# Substitutions in a minibinder against Legionella VirK

Our target was the VirK protein from Legionella.

Target sequence: MKTWTGSVSVIVLCLIINNAYADFTTNNALIVNFTELVKAVESGNDVKAIIHLDRCQITDPTTQSQLAQNLIGASTRFNFTQYLHYNVRVNGQLKDTVTTTMTSSVELPVPGVFWSVFGRLSVFDDDTATLYVDYFDPLHHQSHLVVEWRCDISNGKDTNGLVLINGF

Starting minibinder: MSSREIMKELVEKAIEEAKEIVKKNDLNDNEKIKAFMKVLAKLAREHGMDIQLAFTFDDELMIHVSSKEGQFLILVDLEELLKRLS

Modelled complex:
């Protein structure tokens, strides 16, 4: 009873499995615009951001003299587990935004002394984004470094710095 | 050796390599610091460490290191760095 299994049953199962998995693997997990981002986060999907800082622009003129262009790193810096989606009217124009934040602690050379690294990623309805980062001393209420980048959402066929991935 | 100890050694190595660049060129202070930063970034990549380099409001070069052991900062006073690069 196994002779056809090597001929027909294997062919049919392989084609069905290969076609189903091939179609499934061609599903694009990349979020390529703001509308898709909103749909993904509001569907409860596990959305992740990878930010290529060397493909973004520093937007704060004060920061330009203080930050050498970041020469190293893409990182998965953000998820959208805690996000805000809000629609606000500015100067009579409706603007739509998805914002997420994260905070981490970094230890200084003195043991037990740390700064808080606060990050806010805001994505706008024109498919642009800003990344705000603040190296903050919570003990003395003092910012030691503030940097803001402007990035564009990548469509996977460009050199834009914000890569959004739908983890479903 | 810890990632912090390794990075401290890379900083020292980057200073010595950047001094050779400074000796061979007539560099201003900004160019000296940029030479150091480029050498350090190269060394960090070679050791599989992710770094971000920035100047703080306190005139320090901040080296934010991400490694498998976690994240930490190394702060280098810019005046002392320039003195060592000269």
């Amino acid at each position: 009873m196994k002779t056809w299994t090597g001929s027909v049953s294997v062919i049919v199962l392989c084609l069905i499995i290969n076609n189903a998995y091939a179609d499934f693997t061609t599903n694009n997990a990349l979020i390529v615009n703001f509308t898709e981002l909103v749909k993904a986060v509001e569907s409860g999907n596990d959305v992740k951001a990878i930010i290529h800082l060397d493909r973004c622009q520093i937007t704060d003129p004060t920061t330009q003299s203080q930050l050498a262009q970041n020469l190293i790193g893409a990182s998965t810096r953000f998820n959208f587990t805690q996000y805000l989606h809000y629609n606000v009217r500015v100067n009579g124009q409706l603007k739509d935004t998805v914002t997420t934040t994260m905070t981490s602690s970094v230890e200084l050379p003195v043991p037990g002394v740390f700064w808080s690294v606060f990050g806010r990623l805001s994505v706008f309805d024109d498919d642009t984004a800003t990344l705000y980062v603040d190296y903050f001393d919570p003990l003395h209420h003092q910012s030691h470094l503030v940097v803001e980048w402007r990035c564009d959402i990548s469509n996977g066929k460009d050199t834009n710095g914000l890569v959004l991935i739908n983890g479903f | 050796m810890s990632s912090r100890e390794i990075m401290k050694e890379l900083v020292e190595k980057a200073i010595e390599e950047a001094k050779e660049i400074v000796k061979k060129n007539d560099l201003n202070d900004n160019e000296k610091i940029k030479a150091f930063m480029k050498v350090l970034a190269k060394l960090a990549r070679e050791h599989g460490m992710d770094i971000q380099l920035a100047f703080t409001f306190d005139d320090e070069l901040m080296i934010h290191v991400s490694s498998k052991e976690g994240q930490f900062l190394i702060l280098v006073d810019l005046e002392e760095l320039l003195k060592r690069l000269s």

Every structure and binding outcome you will meet here came from computer prediction, not from measurement.

## Round 1: N30E

We began with N30E, which ranked worse than the starting design and was dropped. Asn30, in the binder's second helix, had no stable contact with VirK, yet with glutamate there the complex could not be modelled reliably. The contacts offered no explanation.

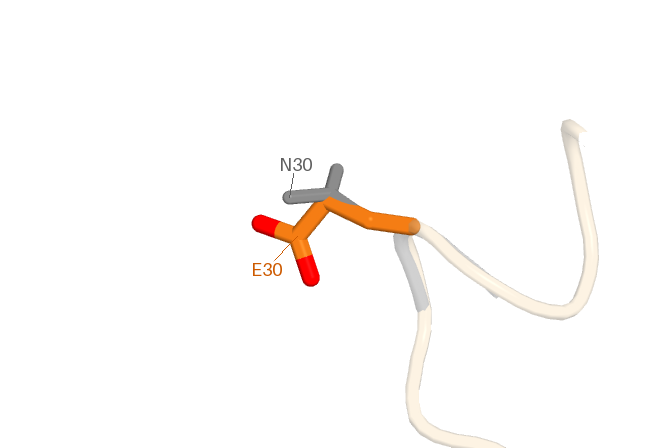
N30E overlaid on the earlier pose, with the old side chain gray and the new one orange; target residues, blue in these close-ups, are too distant to appear. Throughout, dashed lines are the polar contacts of just the one model drawn; a bond that most other predictions lack is treated as absent in the text.

## Round 2: I51L, F57L and D58F

Together, I51L, F57L and D58F underperformed in silico, and we kept the starting design. In the binder's first strand, Ile51 had only grazed the target's Ile72, but Phe57 had lain against target residues Ser143 through Val146 and made a backbone hydrogen bond with His144. The binder's Asp58, in the next loop, had also hydrogen-bonded to His144. The variant had no dependable pose. Shrinking the aromatic side chain and removing its polar neighbour may have loosened this patch, though we could not blame any one substitution.

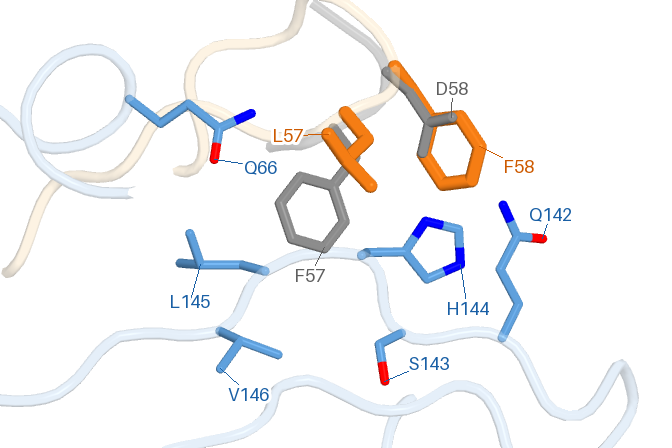
F57L and D58F overlaid on the earlier pose, beside target residues Gln66 and Gln142 through Val146.

## Round 3: T56Y

With T56Y, the modelled interface improved greatly, and this became the parent sequence. Thr56, in the first strand, had rested on the target's His144. Tyrosine instead packed against the target's Gln66, Leu67 and Ala68, while its backbone hydrogen-bonded to that of Gln66.

Notice that the whole binder shifted. Its Leu53 gained contact with the target's Tyr135, and its Phe55 with Tyr135 and Leu145. Meanwhile, binder Ala54 left Leu145, and binder Phe57 lost Ser143 and its backbone bond to His144. The broad ring probably favored a placement that seated the strand's hydrophobic side chains more snugly.

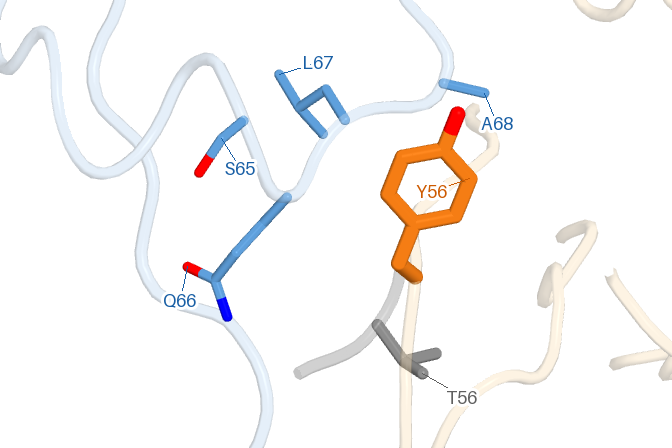
T56Y, with the old binder overlaid on the new pose, beside target residues Ser65 through Ala68.

## Round 4: L73R

L73R was predicted to bind far worse and was discarded. Leu73, in the binder's third strand, had nestled among the target's Val106, Leu108 and Trp115, with a backbone hydrogen bond to Glu107. Arginine left no trustworthy pose, plausibly because burying a charge among such greasy side chains is costly.

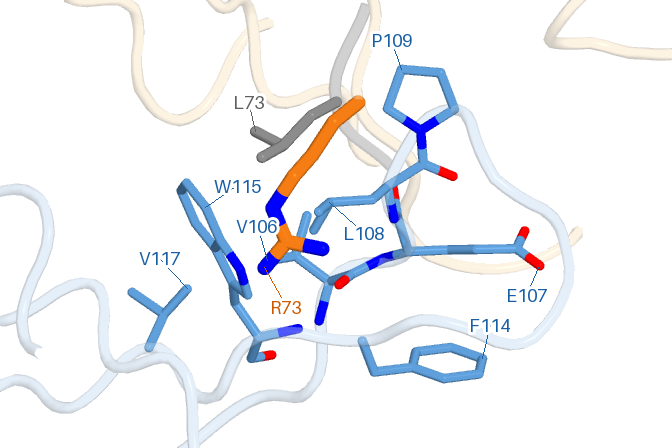
L73R overlaid on the earlier pose, with target residues including Val106, Glu107, Leu108 and Trp115.

## Round 5: L53V, F72K and L75P

The combination of L53V, F72K and L75P outperformed the parent sequence in silico, and all three were carried forward. In the first strand, Val53 kept leucine's contacts with the target's Tyr135 and Trp149 but no longer reached Leu67. In the third strand, Phe72 had leaned on the target's Glu107, and lysine now formed a salt bridge with it. Pro75 touched the target's Pro109, as leucine had, and the binder's Met62 traded Trp115 for Pro109.

Pairing lysine with an acid was an appealing explanation, but this round could not divide the credit.

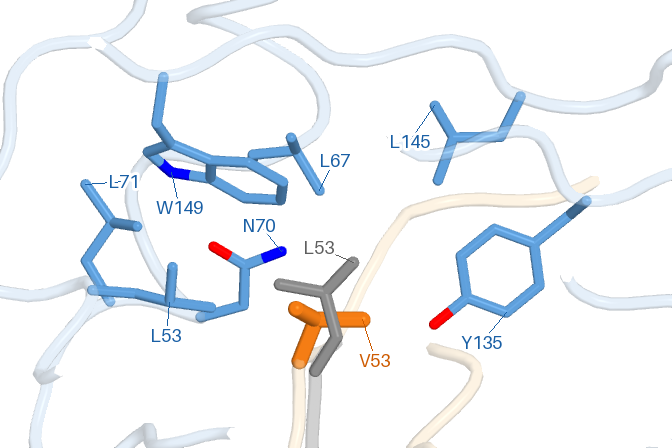
L53V in the binder, with target residues including Leu67, Tyr135 and Trp149.

## Round 6: N28D

N28D left the ranking about the same and was not retained. Neither asparagine nor aspartate in this binder loop made lasting contact with VirK, so the new charge presumably had little to act on.

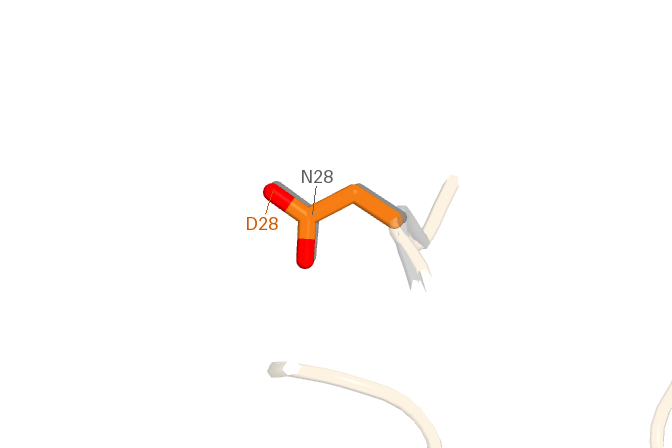
N28D, with the old binder overlaid on the new pose and no target residue near enough to draw.

## Round 7: K34Y, A54S and H64V

When K34Y, A54S and H64V went in together, the modelled interface deteriorated sharply, so the parent sequence stayed. In the second helix, Lys34 had touched the target's Ile72, whereas tyrosine met Asn70. Position 54, in the first strand, went from brushing the target's Leu67 to brushing Ala68. In the second strand, His64 had packed against the target's Val106 and Tyr135 and hydrogen-bonded to the latter; valine kept only the Tyr135 packing.

The binder also moved, losing its Arg4 salt bridge to Glu107, its Phe55 contact with Tyr135 and its Tyr56 packing on Gln66. Removing histidine was a reasonable suspect, but its effect was not isolated.

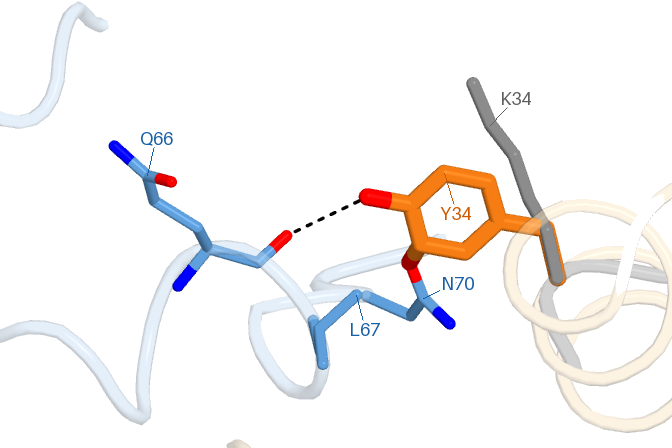
K34Y, with the old binder overlaid on the new pose, near target residues Gln66, Leu67 and Asn70.

## Round 8: R4T

R4T was predicted to diminish binding severely and was set aside. From the first helix, Arg4 had formed a salt bridge with the target's Glu107 and hydrogen-bonded to the backbone of Glu107 and Leu108. Threonine, short and uncharged, made no persistent contact.

Look also at what went with it: binder Lys72 lost its own bridge to Glu107, Gln71 its hydrogen bond to the target's Ser104, and Met62 its contact with Pro109. Arginine seemed to steady this whole side of the interface.

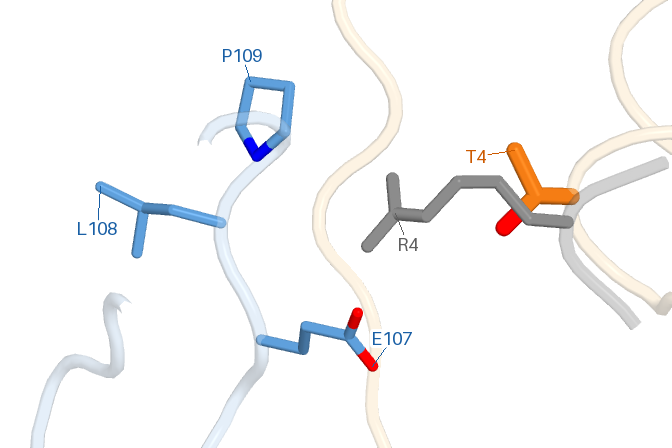
R4T beside target residues Glu107, Leu108 and Pro109.

## Round 9: K34R

Predicted binding was essentially unchanged by K34R, and we stayed with lysine. That helix residue had packed against the target's Ile72, while arginine merely skimmed Gln69, and the binder's Phe55 lost contact with Tyr135. Apparently, neither lost contact was essential.

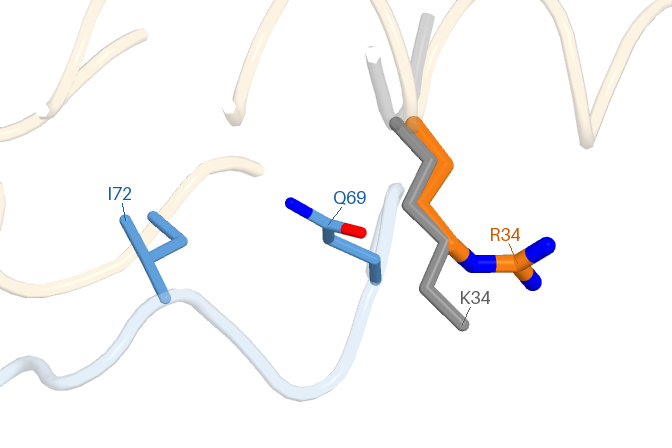
K34R near target residues Gln69 and Ile72.

## Round 10: V53L

V53L, a return to the original residue, was predicted to boost binding and gave us a new parent sequence. Leucine kept valine's contacts with the target's Tyr135 and Trp149 and regained Leu67, although the binder's Tyr56 stopped packing against Gln66. The extra carbon probably filled this hydrophobic site better. That suggested the gain in round 5 had come from F72K, L75P or both, in spite of the valine.

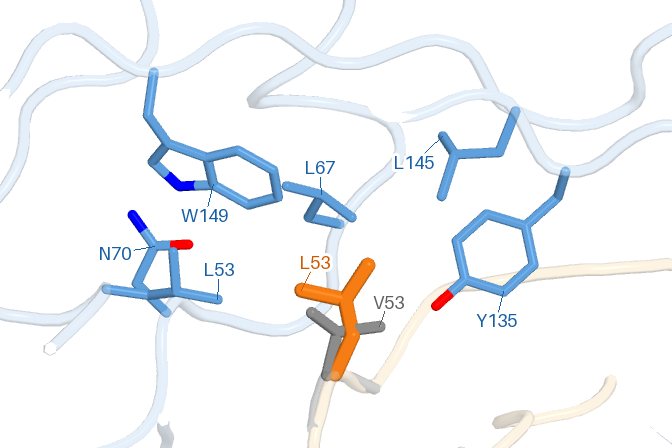
V53L in the binder, with target residues including Leu67, Tyr135 and Trp149.

## Round 11: R4Y

Next came R4Y, which ranked far worse and was rejected. Tyrosine reached the target's Pro109 but replaced neither arginine's salt bridge to Glu107 nor its hydrogen bond to the Leu108 backbone. Again, binder Met62 lost Pro109 and binder Gln71 lost its bond to Ser104. With a small and a large neutral residue both faring poorly, arginine's charge and hydrogen bonding seemed to matter more than bulk.

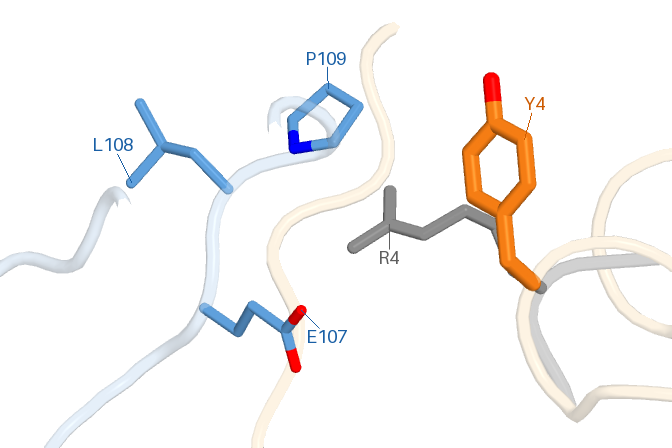
R4Y beside target residues Glu107, Leu108 and Pro109.

## Round 12: L73I

L73I underperformed in silico, so leucine remained. Isoleucine preserved the packing against the target's Val106 and Leu108 and the backbone bond to Glu107, but it touched Pro109 instead of Trp115. The binder's Met62 contact with Pro109 and Gln71 bond to Ser104 also disappeared. These two side chains are isomers, so shape was the likely issue: isoleucine branches closer to the backbone and may fit less well against Trp115.

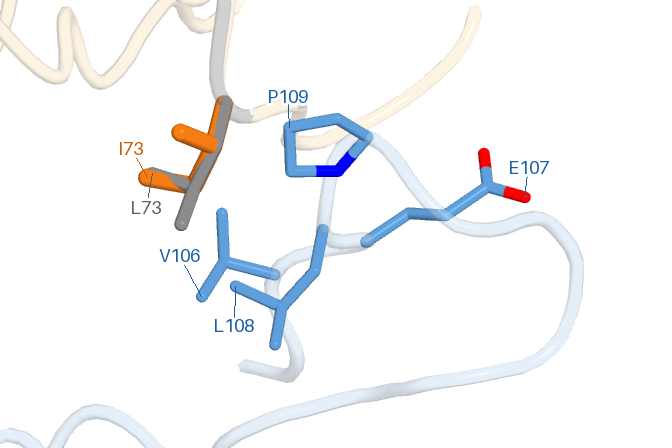
L73I, with the old binder overlaid on the new pose, beside target residues Val106 through Pro109.

## Round 13: H64R

The modelled interface deteriorated with H64R, which we did not keep. Like histidine, arginine packed against the target's Tyr135 and hydrogen-bonded to it. However, it lost Val106, and the binder's Gln71 lost its bond to Ser104. Valine had also missed Val106 in round 7, so histidine's compact ring may be especially suited to touching both target residues.

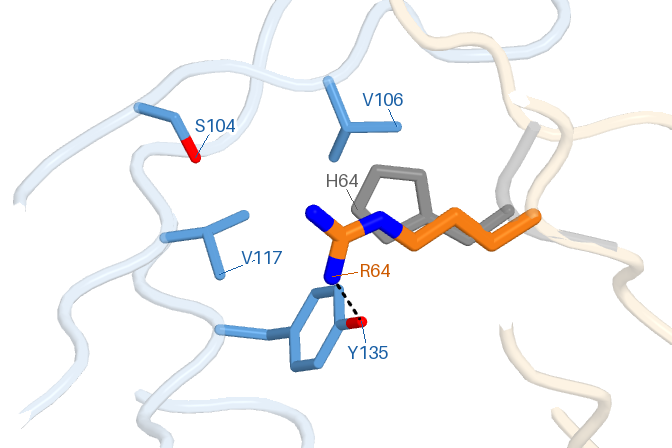
H64R among target residues Ser104, Val106, Val117 and Tyr135.

## Round 14: L73T

L73T was predicted to bind much worse than the parent sequence and went no further. Where leucine had engaged the target's Val106, Leu108 and Trp115, threonine yielded no reliable complex. It branches early like isoleucine, but is also smaller and polar. Taken with arginine, these results suggested a site that needed both hydrophobicity and the right shape.

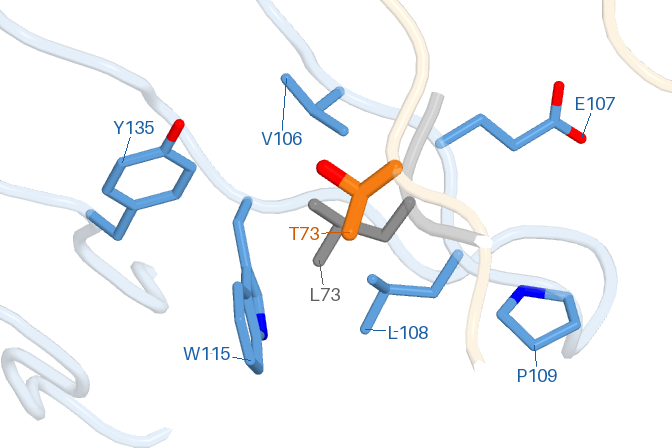
L73T with target residues including Val106, Leu108, Trp115 and Tyr135.

## Round 15: Y56P

Y56P ranked far below the parent sequence and was dropped. Tyr56 had packed against the target's Leu67 and Ala68 and made a backbone hydrogen bond with Gln66; with proline, the binder's placement became uncertain. Proline lacks a backbone NH and fits poorly within strands, so it may have disrupted backbone pairing as well as removing the aromatic surface.

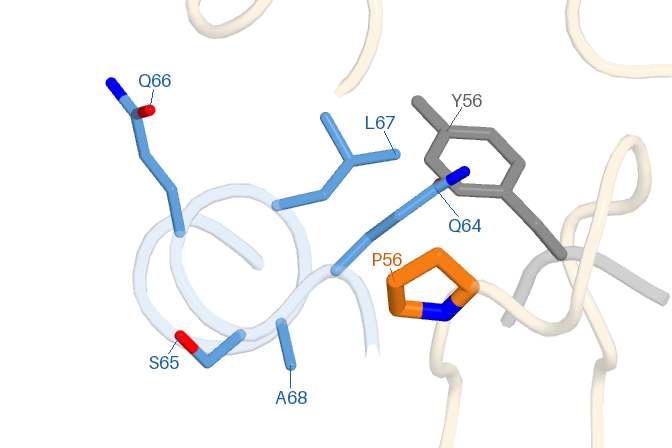
Y56P beside target residues Gln64 through Ala68.

## Round 16: A41M, I51Y and F55M

As a group, A41M, I51Y and F55M were predicted to diminish binding, and none was retained. Ala41, in the second helix, had scarcely reached the target's Ile72, while methionine packed against Gly73. In the first strand, Ile51 had grazed the target's Ala74 and Ser75, while tyrosine rested on Gly73 and Ala74. Met55 kept phenylalanine's contacts with the target's Tyr135 and Leu145 but lost Leu67 and Trp115. That central loss may have outweighed the peripheral gains, though the substitutions were not separated.

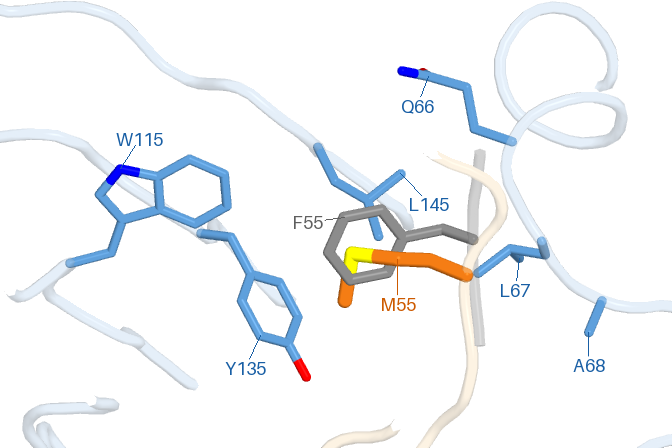
F55M with target residues including Leu67, Trp115, Tyr135 and Leu145.

## Round 17: A41L

A41L performed about as well as the parent sequence in silico and was not adopted. Alanine's glancing contact with the target's Ile72 gave way to leucine packing against Gly73 and Ala74. Covering more of this target loop apparently added little.

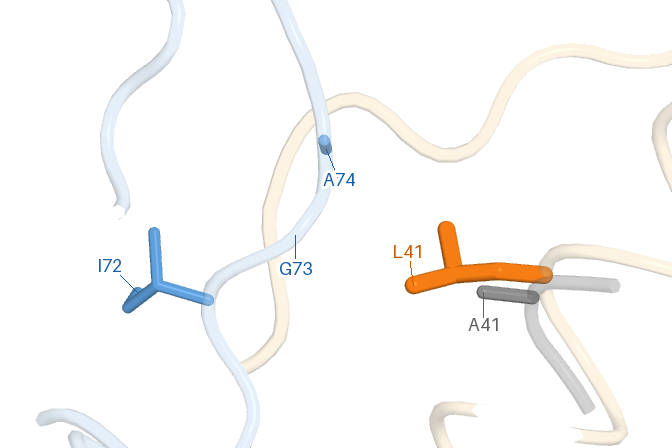
A41L beside target residues Ile72, Gly73 and Ala74.

## The final design and what VirK asks of a binder

The best design was the parent sequence from round 10, carrying T56Y, F72K and L75P. It ranked far better than the start, and its interface was predicted with confidence.

Final sequence: MSSREIMKELVEKAIEEAKEIVKKNDLNDNEKIKAFMKVLAKLAREHGMDIQLAFYFDDELMIHVSSKEGQKLIPVDLEELLKRLS

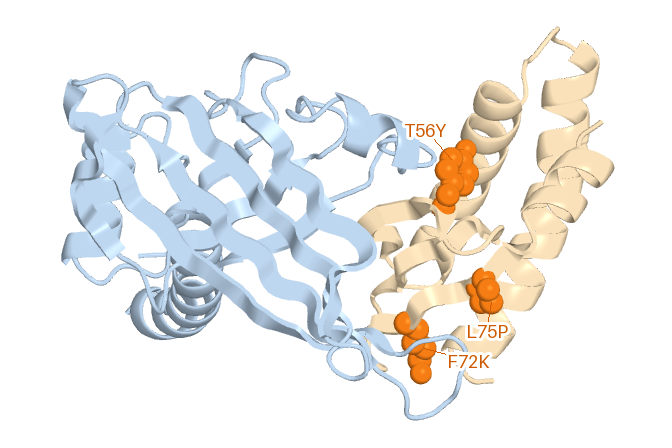
The final complex, with the target pale blue, the binder pale orange and side chains that differ from the start shown as orange spheres.

So what should you take away? The predictions favored a hydrophobic centre built on the binder's strands. Leucine at 53 reached the target's Leu67, Tyr135 and Trp149, and leucine at 73 fitted Val106, Leu108 and Trp115. Tyrosine at 56, against the target's Leu67 and Ala68, brought the largest gain. Binder Phe55 and Phe57 added aromatic packing, although neither was changed alone. Backbone hydrogen bonds tied the first strand to the target's Gln66 and Ala68, and the third to Glu107.

Around that centre, the predictions favored specific polar partners: arginine at binder position 4 for the target's Glu107 and the neighbouring backbone, and histidine at 64 for Tyr135 and Val106. Lysine at 72, also paired with Glu107, and proline at 75, against Pro109, were supported only as a pair.

They argued against charged, polar or early-branching residues at 73, valine at 53, proline at 56, arginine at 64, neutral replacements for Arg4 and, for unclear reasons, glutamate at 30. Single substitutions at binder positions 28, 34 and 41 made little predicted difference, even when one added packing.